Swapping residues in a nanobody against the DUSP5 rhodanese domain

The target is the rhodanese domain of human dual specificity protein phosphatase 5: AAARCVVLDCRPYLAFAASNVRGSLNVNLNSVVLRRARGGAVSARYVLPDEAARARLLQEGGGGVAAVVVLDQGSRHWQKLREESAARVVLTSLLACLPAGPRVYFLKGGYETFYSEYPECCV

The starting nanobody, numbered sequentially like the target, is: QVQLQESGGGLVQPGSSLRLSCAASGFNFDESNMHWVRQAPGKGPEWVSSIYAVFGVTNYATSVKGRFSISRDNPSKTLYLQMNSLRPEDSAVYYCAADGPDEVRGGGTDFAYRGQGTQVTVSS

The predicted pose of the binder on its target:
Amino acid sequence: AAARCVVLDCRPYLAFAASNVRGSLNVNLNSVVLRRARGGAVSARYVLPDEAARARLLQEGGGGVAAVVVLDQGSRHWQKLREESAARVVLTSLLACLPAGPRVYFLKGGYETFYSEYPECCV
Amino acid sequence: QVQLQESGGGLVQPGSSLRLSCAASGFNFDESNMHWVRQAPGKGPEWVSSIYAVFGVTNYATSVKGRFSISRDNPSKTLYLQMNSLRPEDSAVYYCAADGPDEVRGGGTDFAYRGQGTQVTVSS
Repeated sequence: AAARCVVLDCRPYLAFAASNVRGSLNVNLNSVVLRRARGGAVSARYVLPDEAARARLLQEGGGGVAAVVVLDQGSRHWQKLREESAARVVLTSLLACLPAGPRVYFLKGGYETFYSEYPECCV
Repeated sequence: QVQLQESGGGLVQPGSSLRLSCAASGFNFDESNMHWVRQAPGKGPEWVSSIYAVFGVTNYATSVKGRFSISRDNPSKTLYLQMNSLRPEDSAVYYCAADGPDEVRGGGTDFAYRGQGTQVTVSS
């Protein structure tokens, strides 16, 4: 069965490559994209670079995806994400492009907290 | 106590416009994501539109995109739905809804808070 949860890791590529949540996808927004976005929405192809995930999530009902979880290194509150934050751009973009169906969450405490609590789920 | 009270429904002809209002109290309206959901007789609930407080994003169901416009007025704690070019299939009870504080976005039609609804009937 297809995965019902999509995890988007907004950390820089080198951090993601060193250690990450098993099965998560890296969203590696460069500084030019972030500066142009100014915390706003960008095209879905930037925040869902994996074509299969993008095609599925943009289908009616999110292609059966129940949740999209966004994380960064250690932010606790999505409401306090700064304008230059990759996570803020990703969240804003998802809210603009995702059909009804999938819930959107922000992982409180980011990868730091997740790794400390669930290291067995990380690679 | 959270209260959401819809108004502005009515009986109109196809092609007409209506503006629905939802008066909100008892929660932090300014920071809450707000939604419209509708339910026609004999059918399940259908998500219509959302407006997200923190990022200023709006989104619409395919069936209403281009015809409906969601907006909010934070000083008056009021959510609106402007419905243009109404069709018979838009006939439903329209509900105002809000997310709880822990979600960036709720899913489907099952939201933390929901009003009692206002009837919209589009008929010749």

Every structure and every verdict on binding here comes from computation, with nothing measured.

Q: What does N59M, in the nanobody's CDR2, do to the starting design?

A: Predicted binding is weaker. The swap replaces a polar amide with a longer, hydrophobic side chain, but neither version docks reliably, so contacts cannot explain the drop.

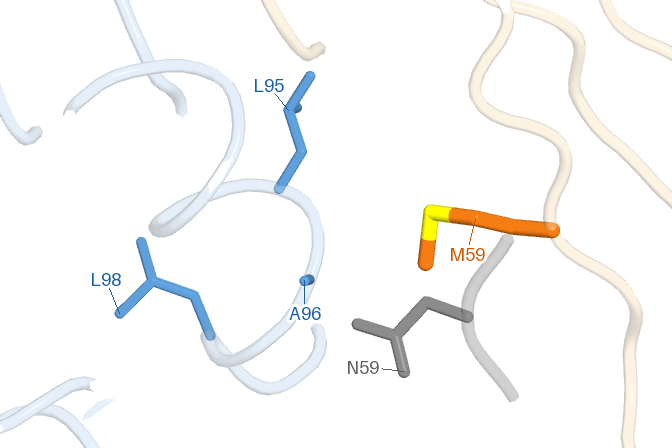
N59M with target Leu95, Ala96 and Leu98, showing the old side chain in gray, the new in orange and the target's residues in blue. These views use one predicted model apiece and draw its polar contacts as dashes; a bond that most other predictions lack is treated as absent in the text.

Q: How about V104S, in CDR3?

A: Predicted binding is essentially unchanged. With either valine or the small, polar serine, the nanobody's placement is uncertain.

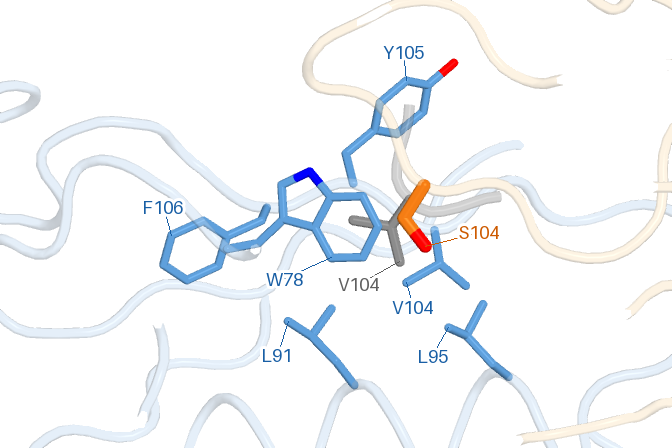
The nanobody's V104S swap, with target Trp78, Leu91, Leu95 and Val104 through Phe106.

Q: What happens with V57Y/G107E?

A: The predicted effect is negative. CDR2 gains an aromatic ring and CDR3 trades a flexible glycine for an acid, with no trustworthy complex before or after. Neither swap can be blamed individually.

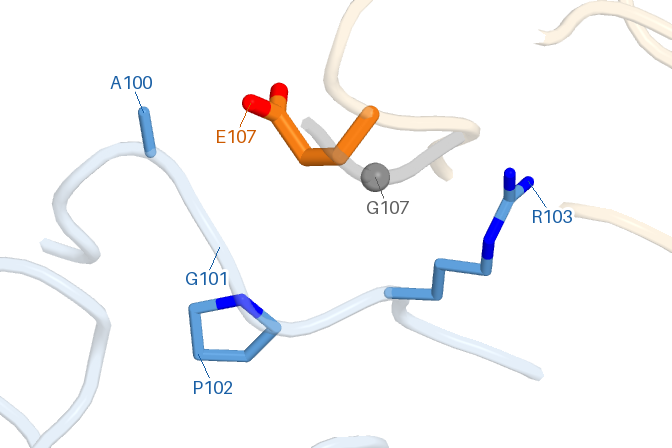
G107E with the target stretch from Ala100 to Arg103.

Q: And V57M by itself?

A: It makes no real difference to predicted binding. A longer hydrophobic side chain leaves the docking unresolved, and the starting design remains the current lead.

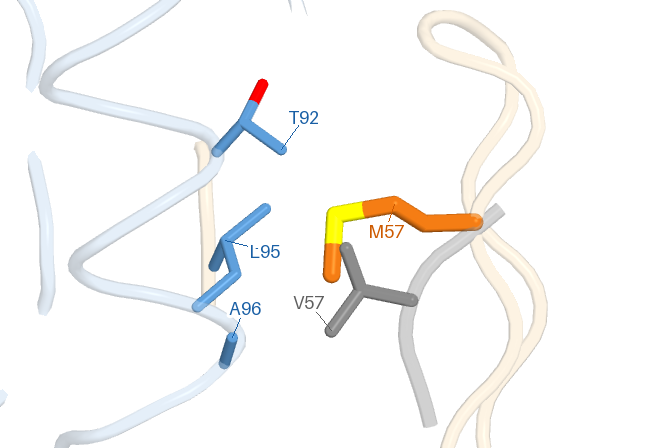
V57M with target Thr92, Leu95 and Ala96.

Q: How does N59W/V104L fare?

A: This variant is predicted to bind more weakly. Both swaps add hydrophobic bulk, but their effects cannot be separated, and there is no dependable structure to interpret.

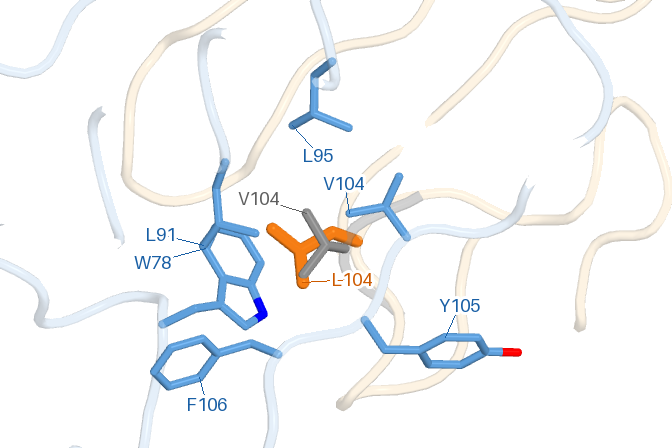
The nanobody's V104L swap, with target Trp78, Leu91, Leu95 and Val104 through Phe106.

Q: What about R105W, in CDR3?

A: Predicted binding is stronger, and this variant becomes the current lead. The nanobody now settles into a credible position. Its Trp105 rests against target Leu95, in a helix, and target Val104, in a strand, and makes a backbone-to-backbone hydrogen bond with that valine. The broad indole ring plausibly suits this hydrophobic patch and helps anchor the loop.

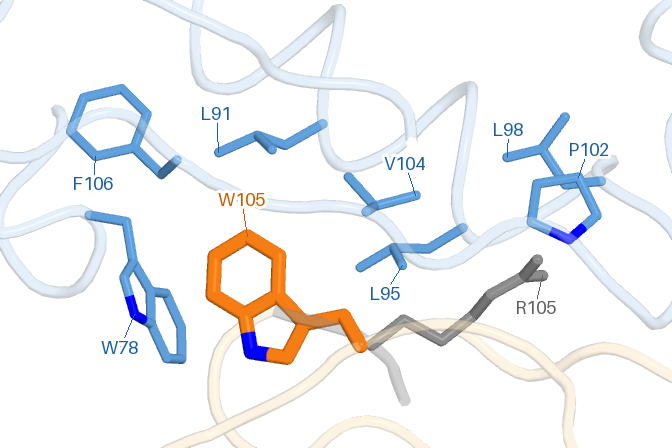
R105W with target residues including Trp78, Leu95, Val104 and Phe106.

Q: With Trp105 in place, what does E103G do?

A: The predicted effect is positive, so the swap is kept. The nanobody's Glu103 only grazes target Trp78, and Gly103 has no consistent partner, so direct contacts do not explain the gain. Glycine may let CDR3 bend more favorably, or it may help to shed an unpaired charge.

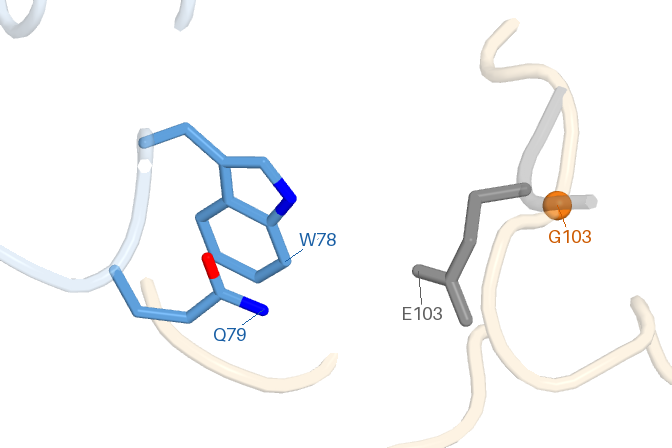
E103G with target Trp78 and Gln79.

Q: What follows from F55L/P101A, in CDR2 and CDR3 respectively?

A: Binding is predicted to strengthen, and both swaps join the current lead. Leu55 lies against target Trp78 and Arg88, as the phenylalanine does, while position 101 makes no lasting contact either way.

The differences appear nearby. The nanobody's Asp102 gains hydrogen bonds to target Trp78 and Gln79, and its Gly103 pairs backbones with target Phe106, although its Val104 loses touch with target Arg103. Removing proline's rigid ring could let CDR3 settle along the target strand, but neither swap is tested alone.

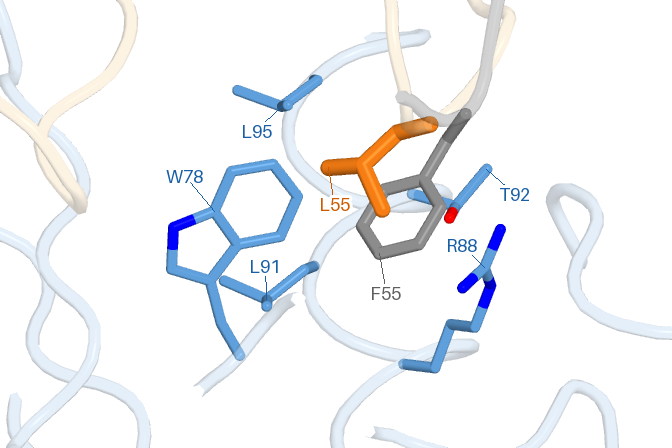
F55L with target Trp78, Arg88, Leu91, Thr92 and Leu95.

Q: How does D110S, farther along CDR3, compare?

A: Stronger predicted binding makes it the current lead. Asp110 has a backbone hydrogen bond with target Arg103, whereas Ser110 has no persistent contact. Meanwhile the nanobody's Leu55 picks up target Thr92. A small shift in seating may outweigh the lost bond, though the contacts leave the cause unclear.

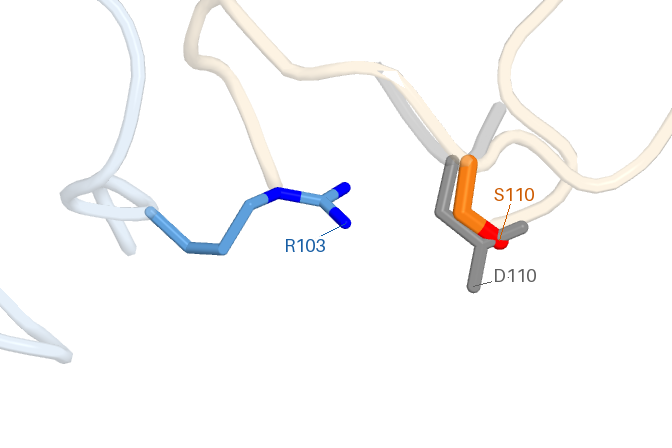
D110S with target Arg103.

Q: What does V104H do in this version of CDR3?

A: It weakens predicted binding and is dropped. Like the valine, the nanobody's His104 lies against target Tyr105, and it also touches and hydrogen-bonds to target Arg103. Other contacts form too, including a backbone bond between nanobody Gly107 and target Pro102.

However, the nanobody's Asp99 loses its salt bridge to target Arg103, and its Leu55 and Val57 part from target Thr92 and Ala96 respectively. Histidine may gain its local contacts at the expense of the wider fit.

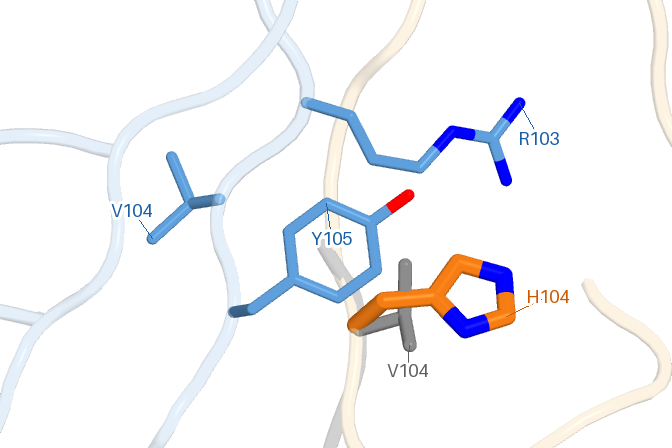
The nanobody's V104H swap, with target Arg103, Val104 and Tyr105.

Q: What is the effect of V54I/G107T?

A: Predicted binding is much weaker. In CDR2, Val54 touches target Trp78, and the larger Ile54 also reaches Leu91 and Thr92. In CDR3, Gly107's backbone pairing with target Gly101 gives way to a bond from Thr107 to the backbone of target Pro99.

The nanobody's Glu31 and Ala53 gain contacts, but its Leu55, Asp99 and Asp102 lose their links to target Trp78, Arg103 and Gln79 respectively. Added bulk may displace the loops, with either swap or both responsible.

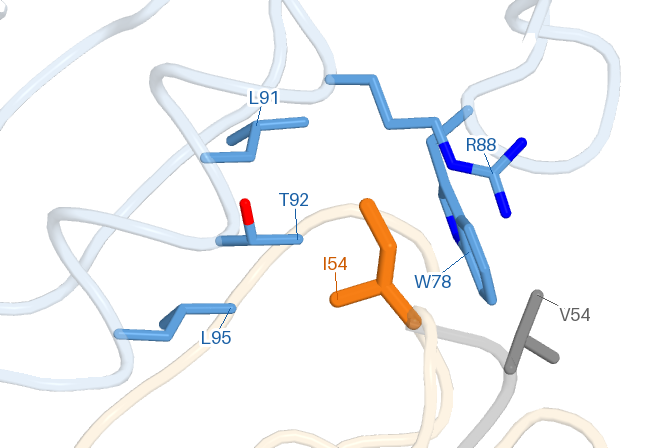
V54I with target Trp78, Arg88, Leu91, Thr92 and Leu95.

Q: What if W105R restores the original arginine?

A: The predicted effect is about neutral, and the current lead keeps tryptophan. By now Trp105 nestles among target Trp78, Leu91, Leu95, Val104, Tyr105 and Phe106. Arg105 retains the contacts with target Leu95 and Val104, including the backbone bond, and adds hydrogen bonds to the backbone of target Leu98, Pro99 and Pro102.

Elsewhere, gains such as nanobody Trp47 against target Pro99 accompany losses that include the nanobody's Asp99 salt bridge. Once the other swaps are present, arginine's long stem and polar tip can apparently compensate for the ring, so tryptophan's earlier advantage depends on context.

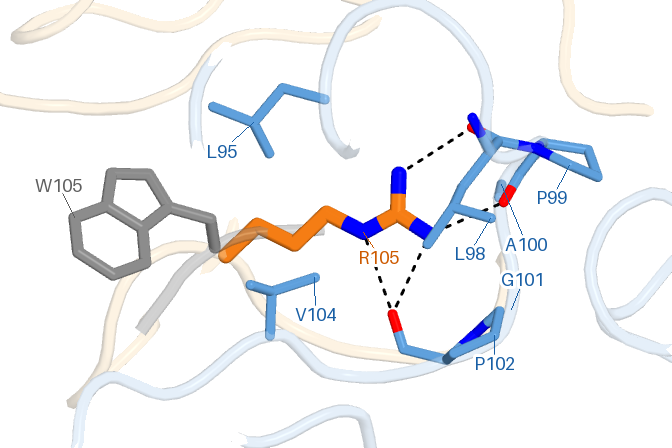
W105R with target Leu95, Leu98 through Pro102, and Val104.

Q: Back in CDR2, what comes of L55E?

A: The predicted effect is strongly negative. Leu55 sits against target Trp78, Arg88 and Thr92, but with glutamate the nanobody no longer docks convincingly. Although an acid might seem a natural partner for that arginine, the spot probably favors nonpolar packing, and partly burying a charge is costly.

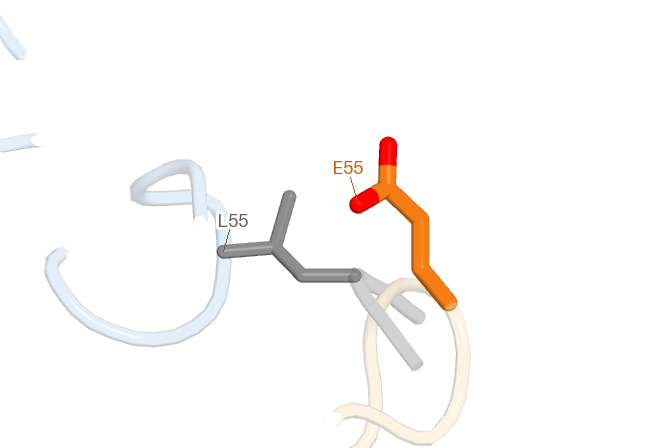
L55E, with the previous nanobody superimposed on the variant's pose.

Q: And L55Y, at the same position?

A: This variant is also expected to bind far more weakly. Tyr55 still touches target Arg88 and hydrogen-bonds to the backbone of Trp78, but it lacks leucine's packing against Trp78 and Thr92. The nanobody's Val54 gains target Leu91 and Leu95, while its Asp102 and Gly103 lose their hydrogen bonds to target Trp78, Gln79 and Phe106. Those bonds are also absent in the earlier lead with Phe55, suggesting that a ring here interferes with the seating of CDR3.

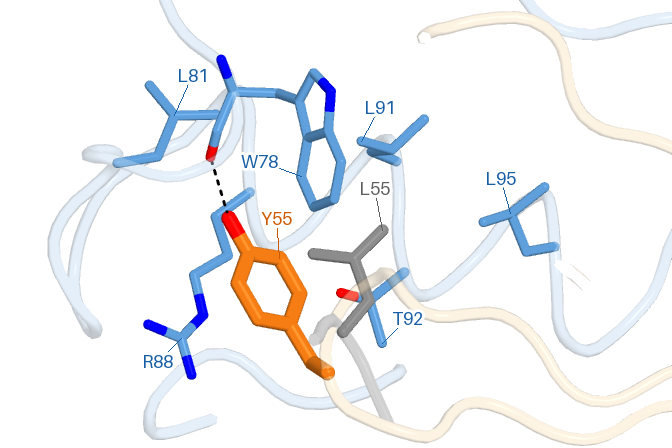
L55Y with target residues including Trp78, Arg88 and Thr92.

Q: What does N59T do?

A: Predicted binding falls sharply. The nanobody's Asn59 hydrogen-bonds to the backbone of target Leu95 and Leu98 and rests against Ala96, where a helix ends. With threonine, no reliable complex emerges. Its shorter, branched side chain is still polar but probably cannot reproduce the amide's reach and geometry.

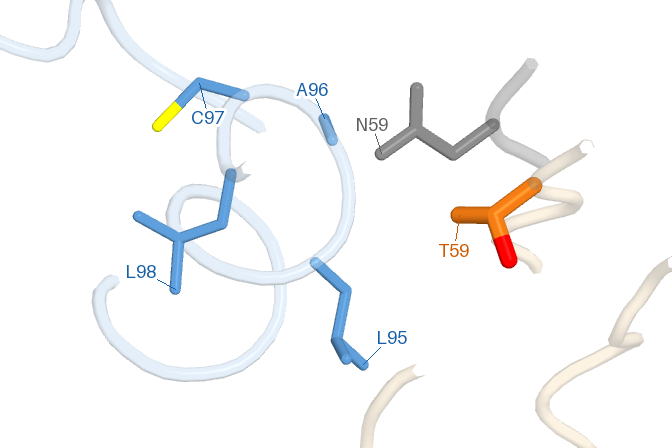
N59T with target Leu95, Ala96, Cys97 and Leu98.

The best design overall is the variant carrying F55L/P101A/E103G/R105W/D110S, with a confidently modelled interface and far stronger predicted binding than the start. Its sequence is: QVQLQESGGGLVQPGSSLRLSCAASGFNFDESNMHWVRQAPGKGPEWVSSIYAVLGVTNYATSVKGRFSISRDNPSKTLYLQMNSLRPEDSAVYYCAADGADGVWGGGTSFAYRGQGTQVTVSS

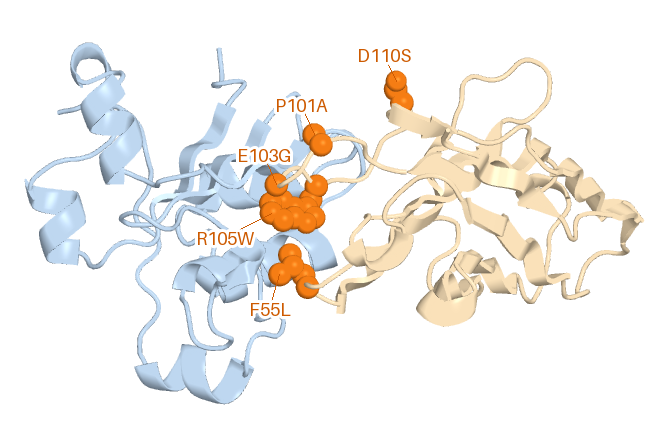
The final complex, with the target in pale blue, the nanobody in pale orange and side chains that differ from the start as orange spheres.

Against this target, the predictions favor a binder that covers the helical surface with snugly fitting hydrophobic side chains. The nanobody's Tyr52, Val54, Leu55 and Val57 together cover target Trp78, Arg88, Thr92, Leu95 and Ala96, while the amide of its Asn59 holds the backbone at the helix end. Nanobody position 105 bridges helix and strand, with tryptophan favored early and arginine comparable in the final setting.

The favored CDR3 also pairs with the target's backbone, through Gly103, Trp105 and Gly107, and sets its Val104 against target Tyr105. Its acidic Asp99 and Asp102 form salt bridges with target Arg103 and Lys108 respectively, though no swap tests them directly.

In the nanobody, the predictions argue against glutamate or tyrosine at 55, replacing Asn59, histidine at 104, and enlarging 54 and 107 together. They favor preserving the joint fit of CDR2 and CDR3 over adding contacts at any one residue.